The target is a lysozyme inhibitor LprI-like N-terminal domain-containing protein from Roseovarius, possibly just one domain of it. The site is a mostly helical face, together with the C-terminal tail and some loop residues near the N-terminus.

Target sequence: MTRFTLFLALTFGLATAAPADTIETEVQRVDEIVAMYLDAAMKFAHEIDTITGETTAVPALEASQTAWLAYRDAQCAFLATTFAGDPGTDMAVGACKMNLGEDRARELAKFIR

The starting design is a helical minibinder of 93 residues: NEELEEELAELEEIQEELTEEYNGVFKEFQELKEELKEDDGENAEELQEQIDEAKAELLDLQMEKNRVEVSQKFVKMEMRDREEAENKQENNQ

Modelled complex:
Amino acid sequence: MTRFTLFLALTFGLATAAPADTIETEVQRVDEIVAMYLDAAMKFAHEIDTITGETTAVPALEASQTAWLAYRDAQCAFLATTFAGDPGTDMAVGACKMNLGEDRARELAKFIR
Amino acid sequence: NEELEEELAELEEIQEELTEEYNGVFKEFQELKEELKEDDGENAEELQEQIDEAKAELLDLQMEKNRVEVSQKFVKMEMRDREEAENKQENNQ
């Protein structure tokens, strides 16, 4: 298993916390987890700028997150078009956003121990 | 949930200890930087090595503090999930 196998224990609530009746609630939970890891990564970026006296790490992370969100939305929007109006579209889009969000959280987790 | 509240209290205590350690290293880092500014070059390499060590320790402490903070947020999320599950069971009875 990858480095995120250890991360799996921290995200077990994600897999077991599907008490919601909707895919939107599950996407919101993943979005919350991404935000938690982004906040941690931002604190690390701020520390880098503090000890270097520069103002580069924080804007770079902000730009990275902005680009990631744009990518996620575009990728899942393309996936939606492949369903040609099929009733399963919303579920597929939600799963797409959850999968990409979980991947993003794993990348951001590299800045915590 | 008494067990989760105890875990959260432990994490808060660890976070306070890490913050105290961070503040101590940060103060040392700032003092080393001032000493380097006032140095006539005789100790510049040694002072810079100490500054670099302090920078590395500050980054490590920030990562540890972040890990504790994320853990705290997951415990709070689990507490919320259990409360919601209990409310649904009560409404189904």

All structures and binding outcomes here are computed, not measured. Each round edits the binder and compares the result with the best design so far.

Round 1 is F29Y, in helix 1. With it in place, the binder is predicted to fall far behind the starting design. The phenylalanine rests against target I51, while the tyrosine only grazes it. The added hydroxyl probably sits poorly at this greasy contact.

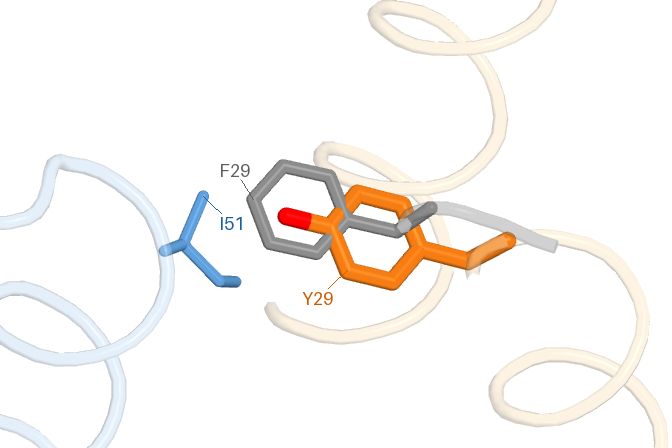
F29Y beside target I51, with the old side chain gray, the new one orange and target residues blue. In every panel, a dashed line is a polar contact in that particular model; a bond that most other predictions lack is treated as absent in the text.

Round 2 is Q48E/R67H, both in helix 2. Following these edits, predicted binding is enhanced, and both carry forward. Binder position 48 makes no lasting target contact either way. H67 keeps the arginine's packing and backbone hydrogen bond with target R113, and also reaches target F7. Removing a positive charge beside R113 may help, though neither edit is tested alone.

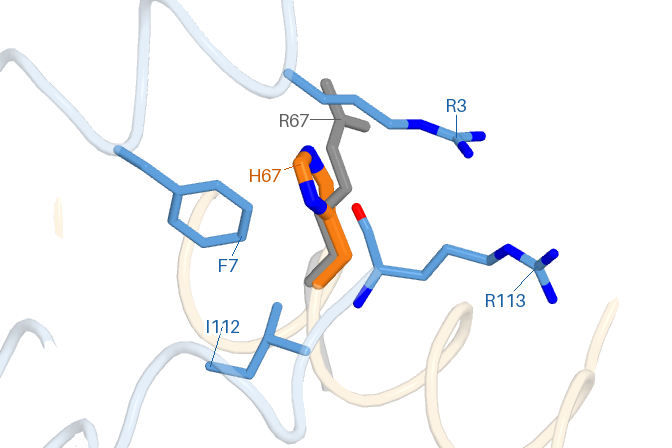
R67H with target R3, F7, I112 and R113.

Round 3 is Q62K, in helix 2. Honestly, the prediction looks like a wash, so Q62 stays. The glutamine lies against target K43 and E47, the lysine against F44 and E47. Despite its charge, the lysine forms no salt bridge with E47.

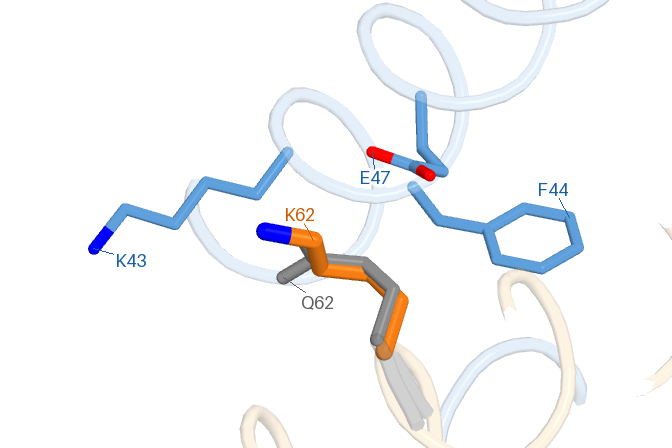
Q62K with target K43, F44 and E47.

Round 4 is L59Y/F74I, both in helix 2. This binder is predicted to underperform the best design so far by a wide margin. Y59 retains the leucine's contacts with target F44, E47, I48 and I51. I74, however, loses target I33 and only brushes M36 and Y37, all of which the phenylalanine covers. That looks like the costlier change, but crowding by the tyrosine could contribute.

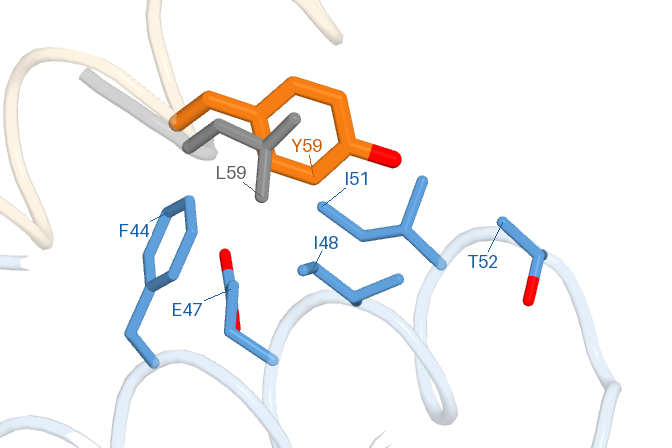
L59Y with target F44, E47, I48, I51 and T52.

Round 5 is V70A/R80Y, both in helix 2. Predicted binding drops sharply. The valine nestles against target Y37 and I112, whereas alanine loses Y37 and hardly reaches I112. Y80 gives up the arginine's salt bridge to target E32 and finds no replacement. Either loss could explain the drop.

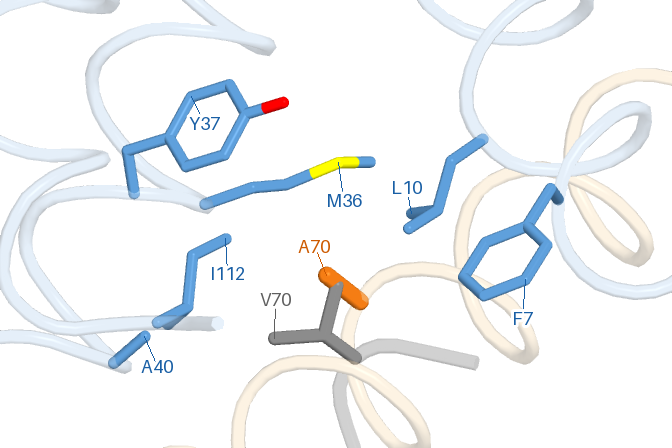
V70A with nearby target residues, including M36, Y37, A40 and I112.

Round 6 is Y22Q/L58E, one edit in each helix. The modelled mutant looks like a big step backward. Q22 loses the tyrosine's hydrogen bond and packing with target E47, and E58 puts a negative charge near that same glutamate, where the leucine makes only glancing contact. The pose shifts, and binder L59 comes away from target I51. Losing a partner for E47 while adding repulsion is a plausible cause.

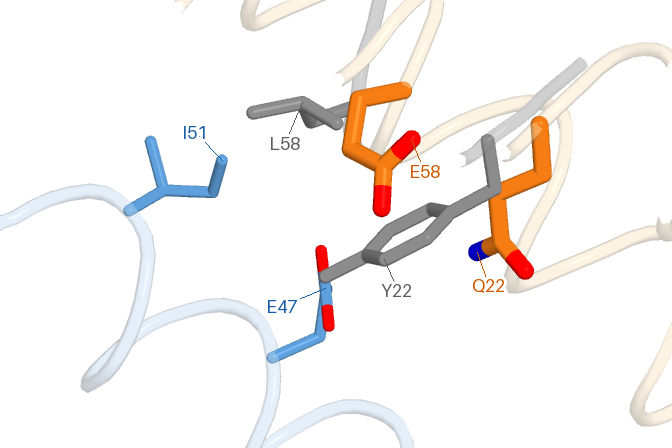
L58E and Y22Q with target E47 and I51.

Round 7 is N66D, in helix 2. With it in place, the binder is predicted to roughly match the best design so far, which keeps N66. Aspartate still sits against target A40 and I112 but cannot donate the asparagine's hydrogen bond to the A40 backbone, so that bond seems dispensable. As in round 3, binder H67 loses target F7 at no evident cost.

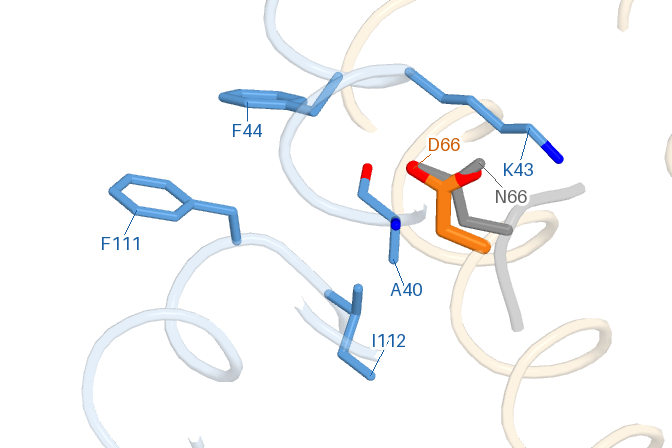
N66D with target A40, K43, F44, F111 and I112.

Round 8 is L59D/D81R, both in helix 2. Predicted binding is greatly reduced, and the complex has no reliable placement. There are no new contacts to read, but the old ones suggest why. Aspartate would put a charge among target F44, I48 and I51, close to E47. Arginine would turn the salt bridge with target R29 into a repulsion.

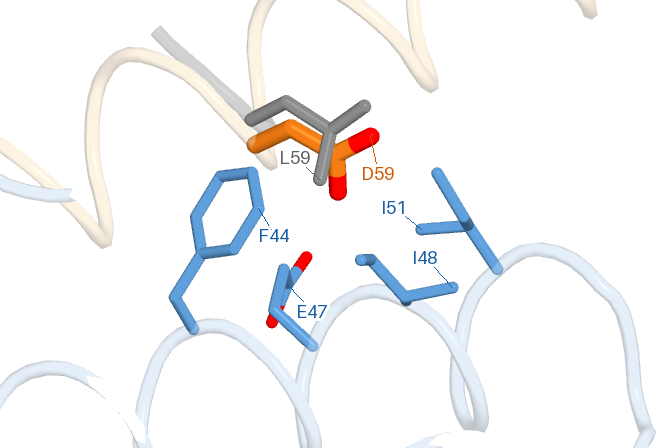
L59D laid onto the earlier design's pose, with target F44, E47, I48 and I51.

Round 9 is F74N. In the model, this looks like a major setback. The ring spans target I33, M36 and Y37, while the small, polar asparagine just skims M36. Since this edit comes alone, it is good evidence that the patch needs substantial hydrophobic cover.

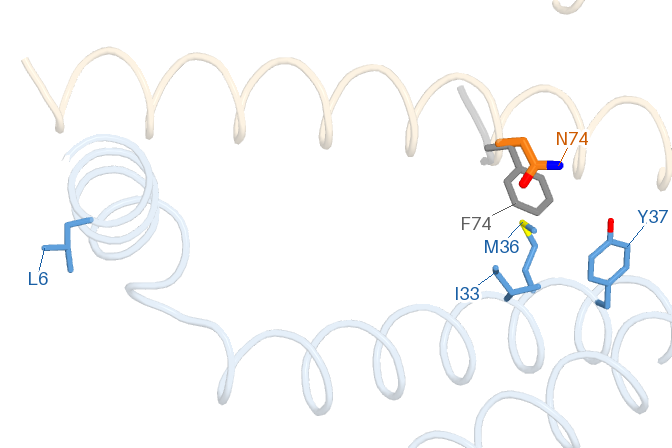
F74N with target L6, I33, M36 and Y37.

Round 10 is L58V/R80Y. The binder is predicted to trail the best design so far badly. V58 settles against target E47, which the leucine scarcely meets. Y80 again loses the salt bridge to target E32, and binder M77 leaves E32 too. The shared edit with round 5 makes R80Y the likelier culprit.

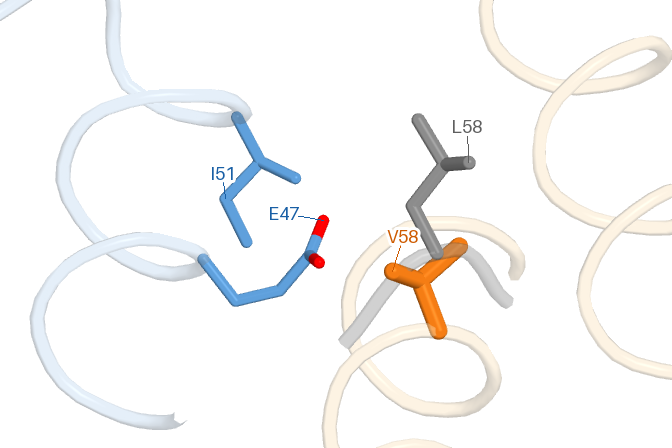
L58V with target E47 and I51.

Round 11 is F29M/F74L. Following these edits, computed binding is much weaker. M29 loses target I51, and nearby binder F26 loses target T50. L74 holds target I33 and M36 and adds T11, but misses Y37. Both replacements are hydrophobic, so the shape of one or both rings probably matters as well.

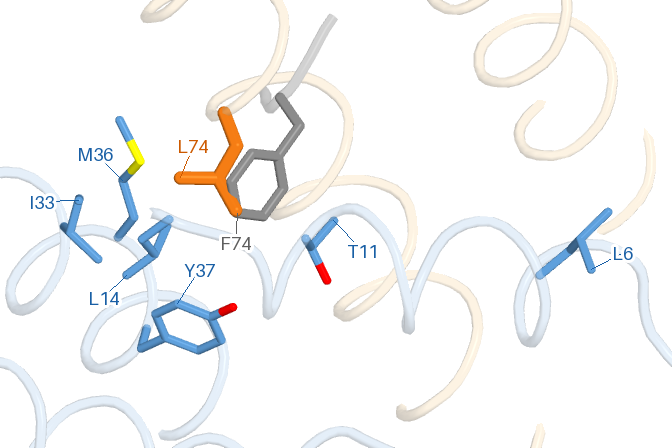
F74L with nearby target residues, including T11, I33, M36 and Y37.

Round 12 is Q62S/H67V. Frankly, the prediction looks far worse. The shorter S62 keeps target E47 but loses K43. V67 lacks the histidine's hydrogen bond to the target R113 backbone and is left at the fringe of I112 and R113. Binder M63 also loses target F111 and its own backbone bond to R113. A looser hold on the target's tail is the likely problem, although the serine may share the blame.

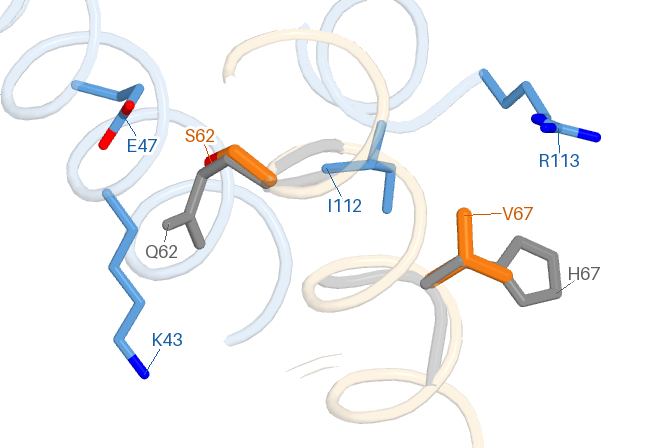
H67V and Q62S with target K43, E47, I112 and R113, the old binder laid onto the new pose.

Round 13 is Y22H. With it in place, the binder is predicted to outbind the best design so far, and the edit joins Q48E/R67H. Histidine preserves the hydrogen bond to target E47, which glutamine loses in round 6, but sheds the tyrosine's packing there. A compact ring that donates a hydrogen bond seems sufficient, though the contacts don't explain why it does better.

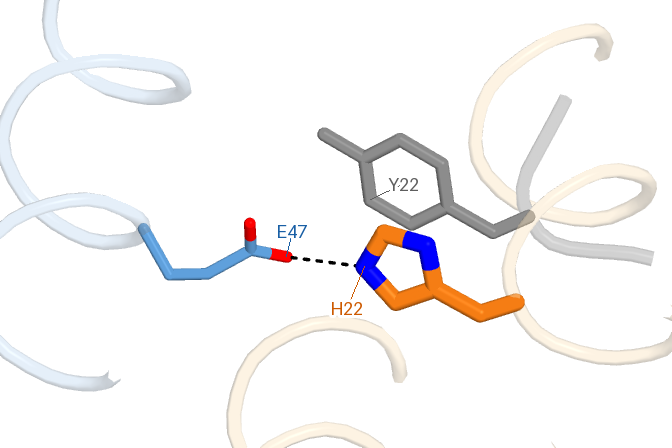
Y22H with target E47.

Round 14 is K55E/D81M, both in helix 2. Predicted binding falls steeply, and the model cannot settle on a pose. Before the edits, the lysine lies against target I51 and the aspartate pairs with target R29. Methionine cannot make that salt bridge, and glutamate offers I51 a shorter hydrocarbon stem. As in round 8, losing D81 coincides with losing the pose, but a second edit clouds the reading.

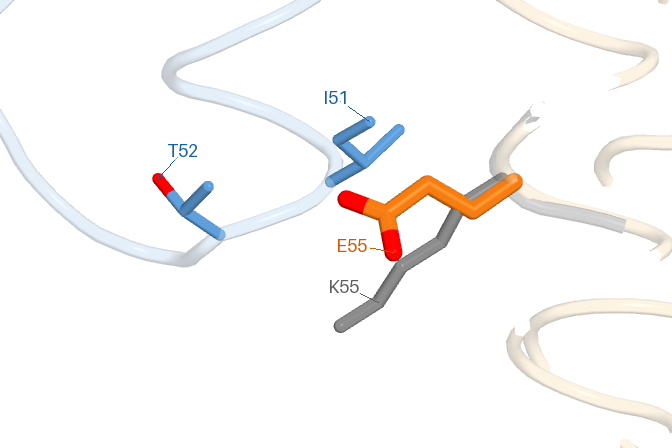
K55E laid onto the earlier design's pose, with target I51 and T52.

Round 15 is L58R/R80Y. The modelled mutant looks like a large step down. R58 gains packing and a salt bridge with target E47, well beyond the leucine's light touch, while Y80 once more loses target E32. R80Y has now fared poorly with three different partners, which points to the arginine's importance, although each pairing also changes something else.

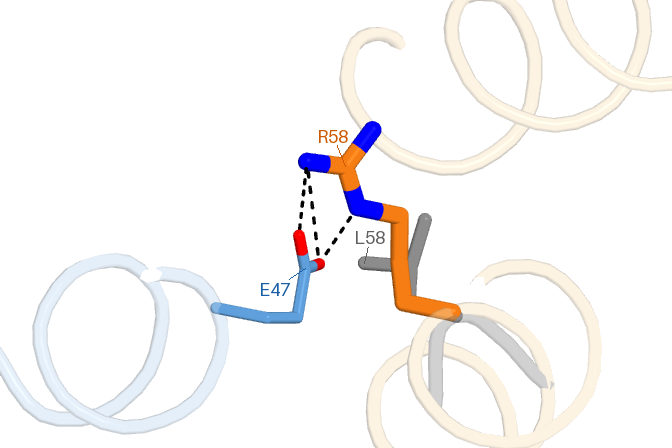
L58R with target E47, the old binder laid onto the new pose.

Round 16 is L59F/D81E. The binder is predicted to underperform the best design so far, by a plain rather than large margin. F59 touches the same target residues as leucine, and E81 keeps the salt bridge to target R29 while adding some packing. Elsewhere, binder D60 loses its salt bridge to target R113. Preserving each position's chemistry may limit the damage, with the extra bulk perhaps disturbing the fit.

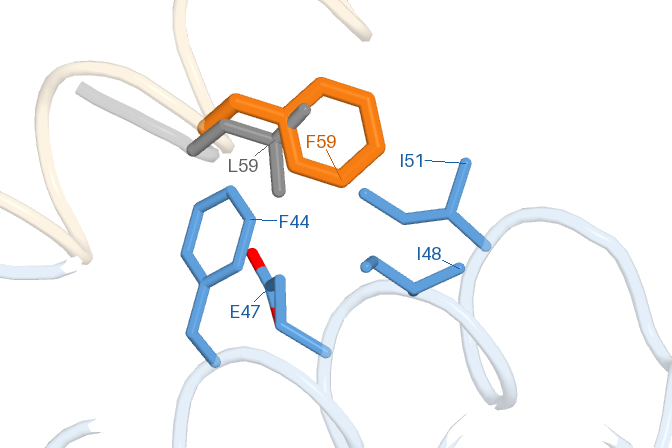
L59F with target F44, E47, I48 and I51.

Round 17 is Q62E/K73E, both in helix 2. Following these edits, predicted binding is heavily reduced. E62 keeps the glutamine's neighbors, target K43 and E47, but now brings a like charge close to E47. E73 still lies on target M36 but loses the lysine's salt bridge to D39. Both edits add negative charge facing target acids, which probably explains the result.

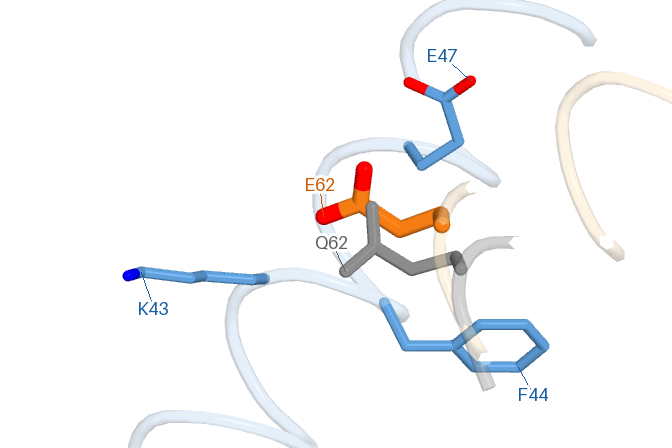
Q62E with target K43, F44 and E47.

The best design overall carries Y22H/Q48E/R67H. It is predicted to bind far better than the start, and its interface is modelled with confidence.

Its sequence is: NEELEEELAELEEIQEELTEEHNGVFKEFQELKEELKEDDGENAEELEEQIDEAKAELLDLQMEKNHVEVSQKFVKMEMRDREEAENKQENNQ

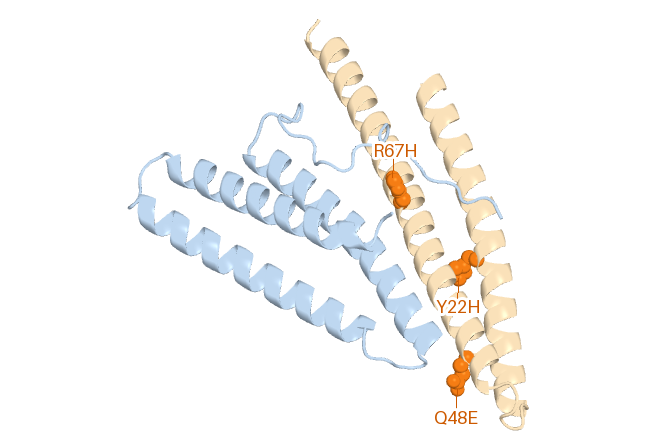
The whole final complex, with the target pale blue, the binder pale orange and the side chains that differ from the start as orange spheres.

So what does this target want? The predictions favor a helix with closely fitted hydrophobic side chains: binder L59 against target F44, I48 and I51, M63 against F44 and the tail, V70 against Y37 and I112, and F74 across I33, M36 and Y37. Binder F29 covers target I51 from the other helix. The evidence is cleanest for the two phenylalanines, which have single edits behind them, while M63 is never varied.

Around that core, the predictions favor hydrogen bond donors, with binder H22 facing target E47 and H67 facing the R113 backbone. They also favor keeping the salt bridges from binder K73 to target D39, R80 to E32, D81 to R29 and D60 to R113, though none is tested in isolation. Binder position 62 tolerates lysine, and 66 tolerates aspartate.

The changes to avoid, on these predictions, are shrinking the hydrophobic side chains or making them polar, enlarging L59, placing acids near target E47 or D39, and giving up the charged pairs with target R29 and E32.